The helical site on this target, an RNA polymerase sigma-70 factor (ECF subfamily) from Sunxiuqinia, posed a problem of mixed chemistry. Aromatic rings lay beside polar and charged side chains, so a binder had to cover nonpolar surface while leaving hydrogen-bonding groups with partners. The target sequence was: MIVRSEALRKDKHISLSEKELLVKLNRGDVEAFNRLFRSFYKPLYFYVFRITGESEASKDILQDVFSQLWKERNNLPIRYSLNGYLYRMARNKSLNYIQQKKREDLRNKDYRNALLHSIDSENQADRKELLRLVDQQVSEFPSRQKQVFLLSRQQGLTHREIAEHLNLSPKTVESLIYRSLRRLKNNLKNFF

The starting design was an 89-residue minibinder: MKRLYRIRVFKFKDKKGHTIYNLMLIDVKDPDSVSLVFIDANTGKAVGAGVSDEAPKRVTERVNDPKVLKKLLDLAKKYAGKTIEEVLP

The predicted pose of the binder on its target:
């Protein structure tokens, strides 16, 4: 989260032109909203798309972002710049979408099925061997690493939720998950 | 010129309790060209509009053309919460 602290401090300051734009938006000025939408839509869309990976979901999120901006126009939290406000909102909605999607995927499949969807193989013998090797590799993980991996893949907990549940830092959780996925990828190269 | 749009219709209440329709118009042949229109359900007036590309006249023409705005309002009332395709000027 290193980028967060610097970006937020730089974005504390509302410019005079930004204040004027917000006043016009509050009055229902169509051109003020047009300027705002034109300035922010594409950068926000690409930001959201990098999180979601899906065009339709990203457009839904952007429609929701701009609807909320319009709704809150009279009482926007001015502690942060308009830029910071919009990116924070887009990020929060994107993360909520990702969490909901993860829980839906896990309700219908165990971690072995999710891993099989990450490979591009139609050979049934190759798929059965992949599952066996994954089970073998996971069984050999150190205890904490295994625990973190299964919480992430079976129960759909976020890295933050796992960190809170196990009393670890989020960076430690990310590192353990990264190591787990890297070990699986390296030991299973023949299927990728 | 008439063009086909994919229209995503959203409805919400603002903080004053006014019902607002939000229509996102996506040009089917140029999906990077996205327009957004907010219409007050009671007055039928556009209260916000924008275009993602460098064609701001298209937004002004839509919200200032009573026939187009009435069509958008009628679509919003009929298809709130849905996505449709419709030909617009």
């Amino acid at each position: 989260m290193i980028v967060r602290s610097e970006a937020l401090r730089k974005d504390k300051h509302i410019s005079l032109s930004e204040k004027e734009l917000l006043v016009k938006l509050n009055r229902g000025d169509v051109e003020a909203f047009n300027r705002l939408f034109r300035s922010f839509y594409k950068p926000l869309y690409f930001y959201v798309f990098r999180i979601t990976g899906e065009s339709e979901a990203s457009k839904d999120i952007l429609q929701d972002v701009f609807s909320q901006l319009w709704k809150e126009r009279n009482n926007l939290p001015i502690r942060y710049s308009l830029n910071g406000y919009l990116y924070r909102m887009a990020r929060n909605k994107s993360l909520n979408y990702i969490q909901q999607k993860k829980r839906e995927d896990l309700r219908n499949k165990d971690y072995r099925n999710a891993l099989l969807h990450s490979i591009d193989s139609e050979n049934q013998a190759d798929r059965k061997e992949l599952l066996r090797l994954v089970d073998q590799q996971v069984s050999e993980f150190p205890s904490r690493q295994k625990q973190v991996f299964l919480l992430s893949r079976q129960q759909g907990l976020t890295h933050r939720e796992i960190a809170e549940h196990l009393n670890l830092s989020p960076k430690t959780v990310e590192s353990l998950i990264y190591r787990s996925l890297r070990r699986l990828k390296n030991n299973l190269k023949n299927f990728f | 010129m008439k063009r086909l749009y994919r229209i995503r219709v959203f409805k919400f209440k603002d903080k004053k309790g006014h019902t607002i329709y939000n229509l996102m118009l996506i040009d089917v042949k140029d999906p990077d060209s996205v327009s957004l229109v907010f219409i007050d359900a009671n007055t039928g007036k556009a209260v916000g509009a924008g275009v993602s590309d460098e064609a701001p006249k298209r937004v002004t023409e839509r919200v200032n053309d009573p026939k187009v705005l009435k069509k958008l309002l009628d679509l919003a009332k009929k298809y709130a919460g849905k996505t449709i395709e419709e030909v617009l000027p």

All structures and binding effects were computed with a model, and none was measured.

The binder faced the site with a four-stranded sheet. Strands 1 and 2 met target E56, K59, D60 and Q63, while strands 3 and 4 met the target's aromatic residues, including F33, F37, Y41 and W70. Each mutation was compared with the working design, the best variant up to that point.

## Round 1: R8M

R8M, in strand 1, caused a large predicted loss and was rejected. The arginine had formed salt bridges with target E56 and D60 and a backbone-mediated hydrogen bond with target Q63. With methionine, the binder could not be placed reliably. Removing a charged hydrogen-bond donor beside an acidic patch was the likely cause.

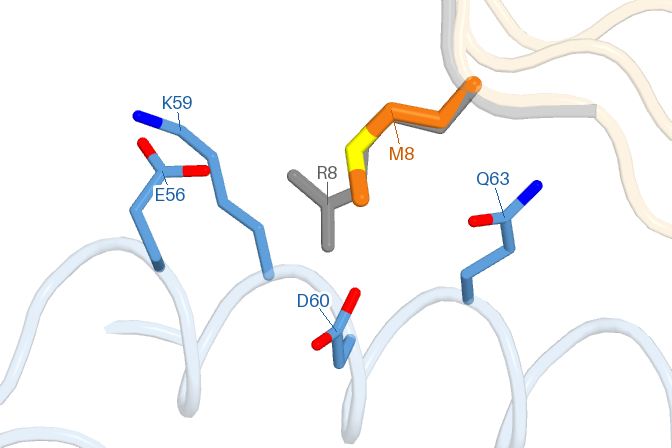
R8M laid onto the earlier pose near target E56, K59, D60 and Q63, with the old side chain gray, the new one orange and target residues blue. Dashes in these pictures mark polar contacts in a single prediction; the text goes by what most predictions agree on, which may be fewer bonds.

## Round 2: N22R

The strand 2 mutation N22R scored far below the working design and was dropped. Asparagine had hydrogen-bonded to target Q63 and S67, whereas the variant yielded no dependable model of the complex. Arginine's length or positive charge probably did not suit a space fitted to a short amide.

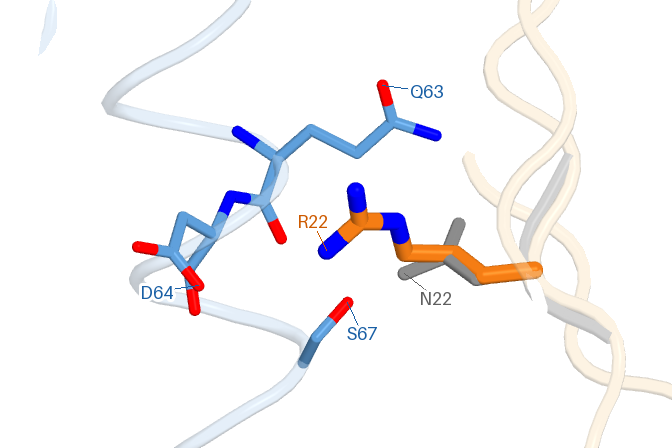
N22R laid onto the earlier pose, with target Q63, D64 and S67.

## Round 3: G50R

G50R, in strand 4, was predicted to impair binding and was not kept. Glycine had only grazed target N34 and F37. Arginine brought a positive charge close to target R38, and binder I20 lost contact with target W70. Repulsion may have outweighed the new packing of binder V47 and A49 against target V30, N34 and F37.

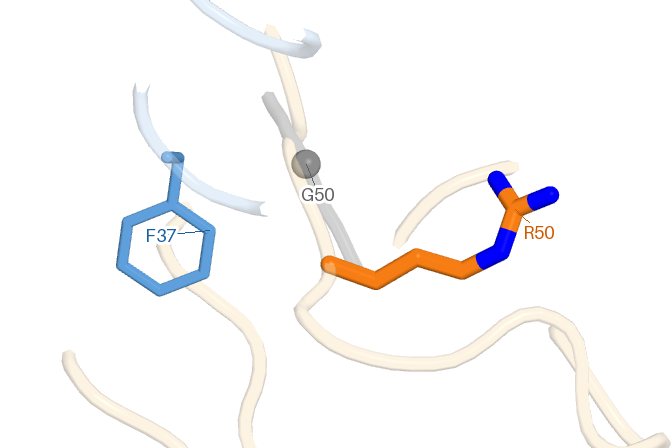
G50R beside target F37, with the old binder laid onto the new pose.

## Round 4: K15L

The loop mutation K15L left predicted binding essentially unchanged, and lysine stayed. A salt bridge to target E72 gave way to packing against target K71, while binder L36 lost contact with target F33. The ion pair seemed dispensable, as those exposed to water often are.

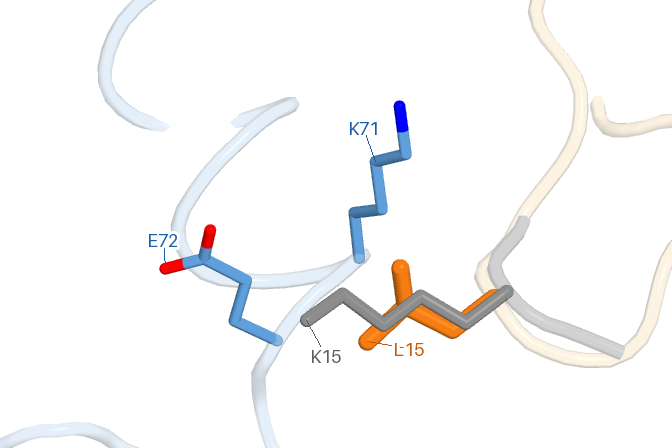
K15L near target K71 and E72, with the old binder laid onto the new pose.

## Round 5: F38W

F38W, in strand 3, underperformed severely in silico and was discarded. Phenylalanine had rested against target F33, S67 and W70. Tryptophan kept these partners and reached target F66, but binder I20 and L36 lost their contacts with target W70 and F33, respectively. The larger ring may have wedged neighboring side chains away from the target.

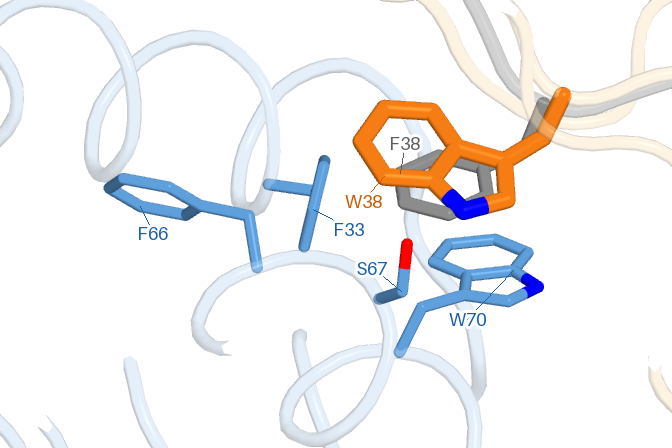
F38W among target F33, F66, S67 and W70.

## Round 6: F38I

At the same position, F38I gave a predicted loss, so phenylalanine remained. Isoleucine touched target F33 and W70 but not S67. Binder F12 and I20 separated from target W70 and binder K15 lost its salt bridge, although strand 4 gained packing. Together with F38W, this suggested a space matched to a phenyl ring, where a smaller, branched group cost less than a larger ring.

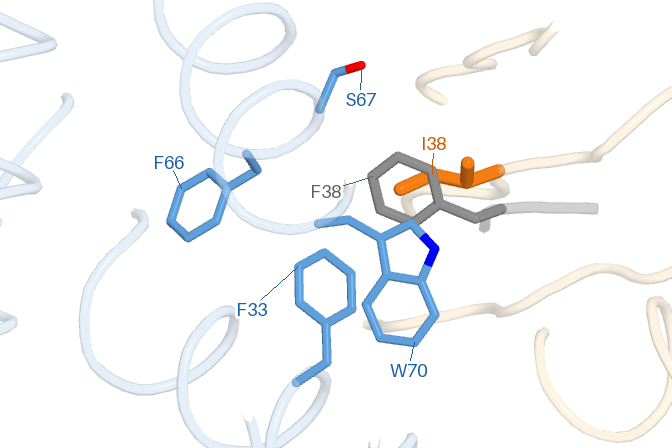
F38I among target F33, F66, S67 and W70.

## Round 7: V51Q

V51Q, in the loop after strand 4, produced a predicted gain and entered the working design. Both residues made a backbone-mediated hydrogen bond with target N34, and the new contact arose nearby, between binder E54 and target R38. A polar residue may have let the loop settle more favorably, though its own contacts did not explain the gain.

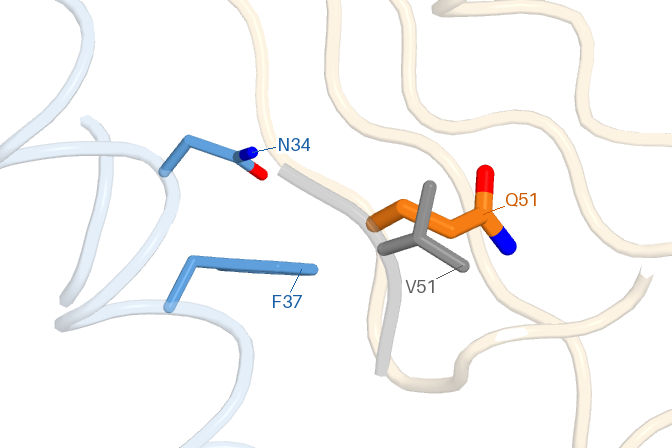
V51Q beside target N34 and F37.

## Round 8: F10L

F10L, in strand 1, scored above the working design and was carried forward. Leucine lay against target Q63, as phenylalanine had. Binder R8 exchanged its salt bridges for hydrogen bonds to target Q63 and the backbone of target D60, and binder R6 gained packing on target E56. The smaller side chain perhaps gave R8 room to reposition, implying that the arginine offered more than its charge.

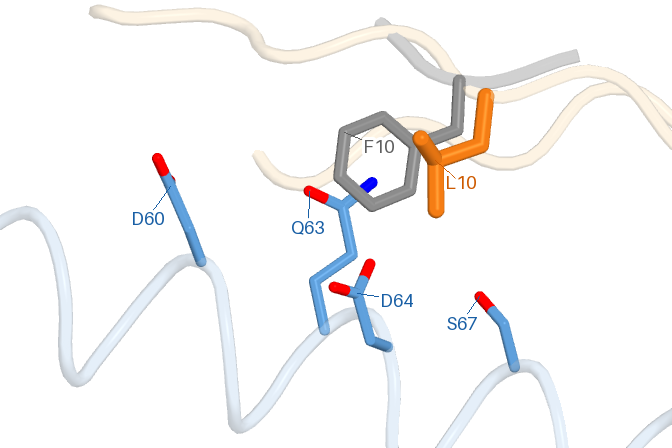
F10L with target D60, Q63, D64 and S67.

## Round 9: K15Y

K15Y scored level with the working design and was not adopted. In place of the salt bridge to target E72, this loop residue hydrogen-bonded to the target backbone at N26 and K71 and leaned on target R73 and N74. Richer contacts brought no predicted benefit, consistent with a tolerant position at the interface edge.

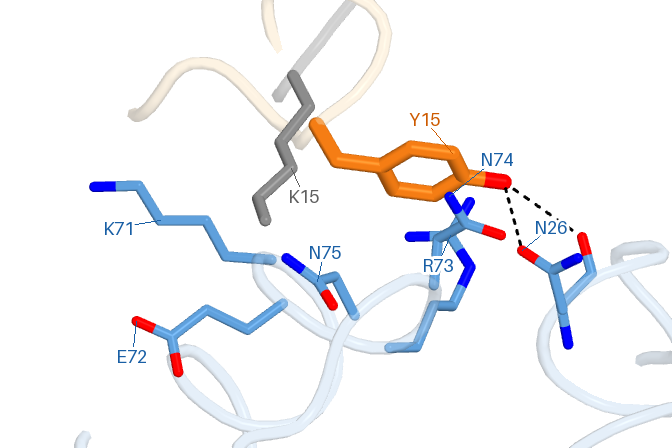
K15Y with target N26, K71, E72, R73, N74 and N75.

## Round 10: N22D

N22D was neutral in silico, and asparagine was retained. Aspartate preserved the hydrogen bonds to target Q63 and S67, while binder M24 shifted from target K59 to F37. Set against N22R, this suggested that the position needed a short hydrogen-bonding group, either neutral or acidic.

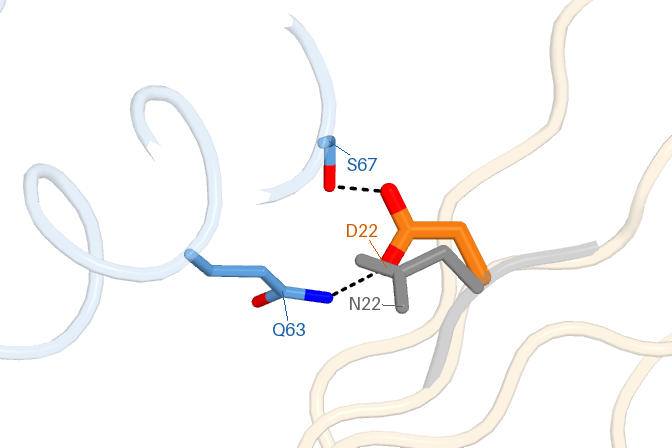
N22D beside target Q63 and S67.

## Round 11: I26D

Predicted binding held steady with I26D, in strand 2, which was set aside. Nonpolar contact with target K59 became a salt bridge. Binder R8 regained its bridge to target E56, but approached the like-charged K59 and lost hydrogen bonds to target D60 and Q63. These changes may have cancelled out.

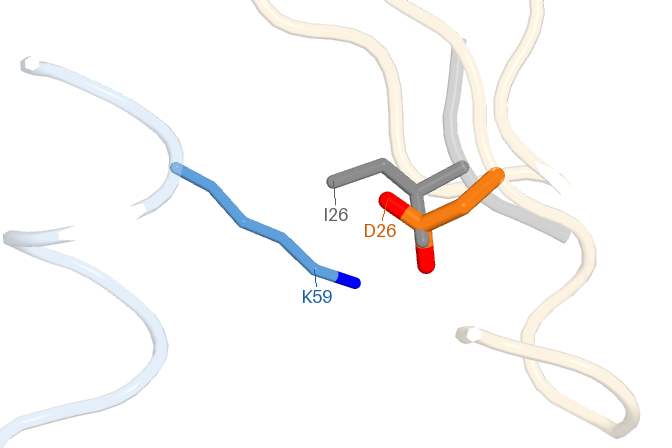
I26D beside target K59.

## Round 12: I26V

I26V made no appreciable difference in silico, so isoleucine stayed. Valine still lay against target K59, and no other contact changed. Isoleucine's additional carbon apparently contributed little.

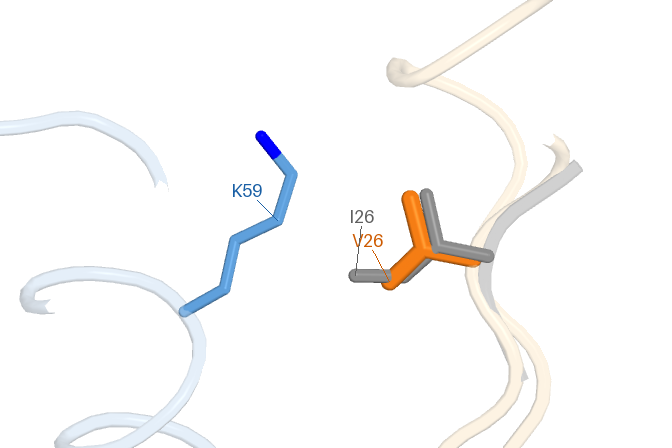
I26V beside target K59.

## Round 13: Q51T

The loop variant Q51T matched the working design in silico, and glutamine was kept. The backbone-mediated hydrogen bond with target N34 persisted. Because threonine resembles valine in shape yet performed like glutamine, polarity seemed more relevant here than length.

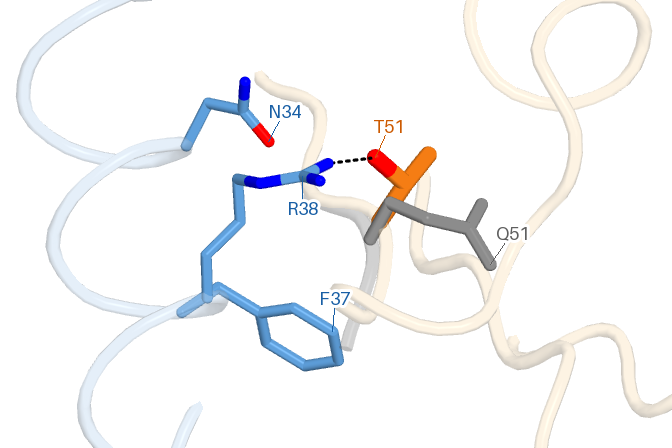
Q51T near target N34, F37 and R38, with the old binder laid onto the new pose.

## Round 14: R3K

R3K, early in strand 1, had no clear predicted effect and was not retained. Neither residue made lasting contact with the target, and the positive charge was conserved. Elsewhere, binder K15 touched target E72 and binder A49 formed a main-chain hydrogen bond with target N34, without evident benefit.

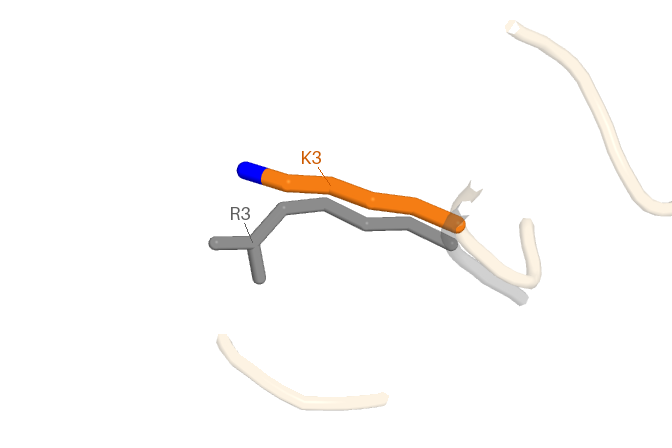
R3K, with no target residue close enough to be drawn.

## Round 15: D53Q

With D53Q, the binder scored about the same as before, and aspartate remained. Both loop residues only brushed target R38, so removing the negative charge probably broke no stable ion pair. Binder I20 gained contact with target W70 without shifting the result.

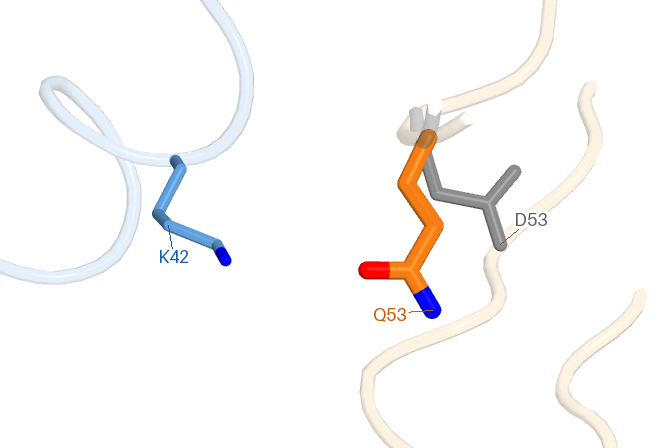
D53Q near target K42, with the old binder laid onto the new pose.

## Round 16: V47F

V47F, in strand 4, was predicted to improve binding and was adopted. Valine had packed only against target W70, whereas phenylalanine also reached target V30 and F33. Binder A49 gained packing on target F33 and N34, and binder R8 regained its salt bridge to target D60. Wider coverage of the hydrophobic patch probably outweighed the losses: binder F12 left target W70, and binder N22 and Q51 lost hydrogen bonds to target S67 and N34, respectively.

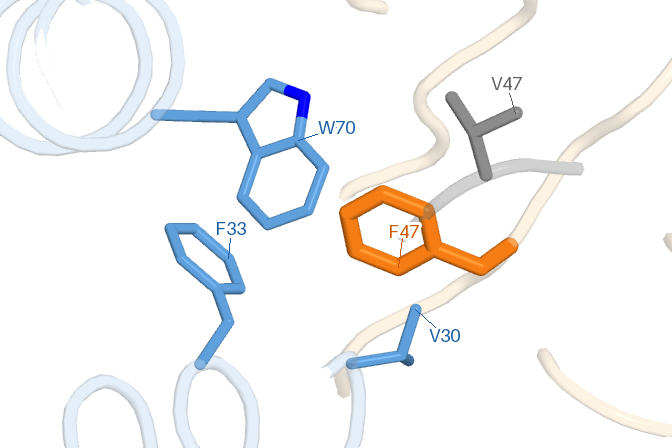
V47F with target V30, F33 and W70.

## Final design and site preferences

The best design overall carried F10L+V47F+V51Q and scored far above the start in silico. Its sequence was: MKRLYRIRVLKFKDKKGHTIYNLMLIDVKDPDSVSLVFIDANTGKAFGAGQSDEAPKRVTERVNDPKVLKKLLDLAKKYAGKTIEEVLP

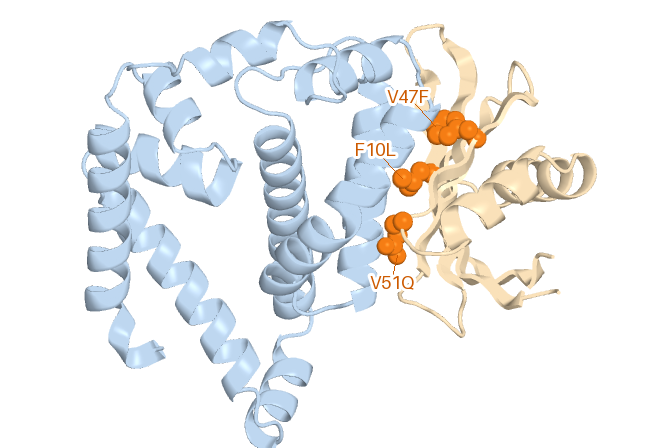
The final complex, with the target pale blue, the binder pale orange and the side chains that differ from the start as orange spheres.

On the polar side of the site, the predictions favored arginine at binder position 8, which finally engaged target D60, Q63 and D64, and a short hydrogen-bonding residue, asparagine or aspartate, at position 22 beside target Q63 and S67. Leucine was preferred to phenylalanine at binder position 10. On the aromatic side, they favored phenylalanine at binder positions 38 and 47 over target F33 and W70, with binder L36 and A49 covering target F33 and F37. A polar residue, glutamine or threonine, suited binder position 51, while positions 3, 15, 26 and 53 tolerated the substitutions tried.

The predictions disfavored methionine at binder position 8, arginine at 22, tryptophan or isoleucine at 38, and arginine at 50, close to target R38. Overall, they favored side chains matched in size and polarity to their surroundings over those that merely added contacts.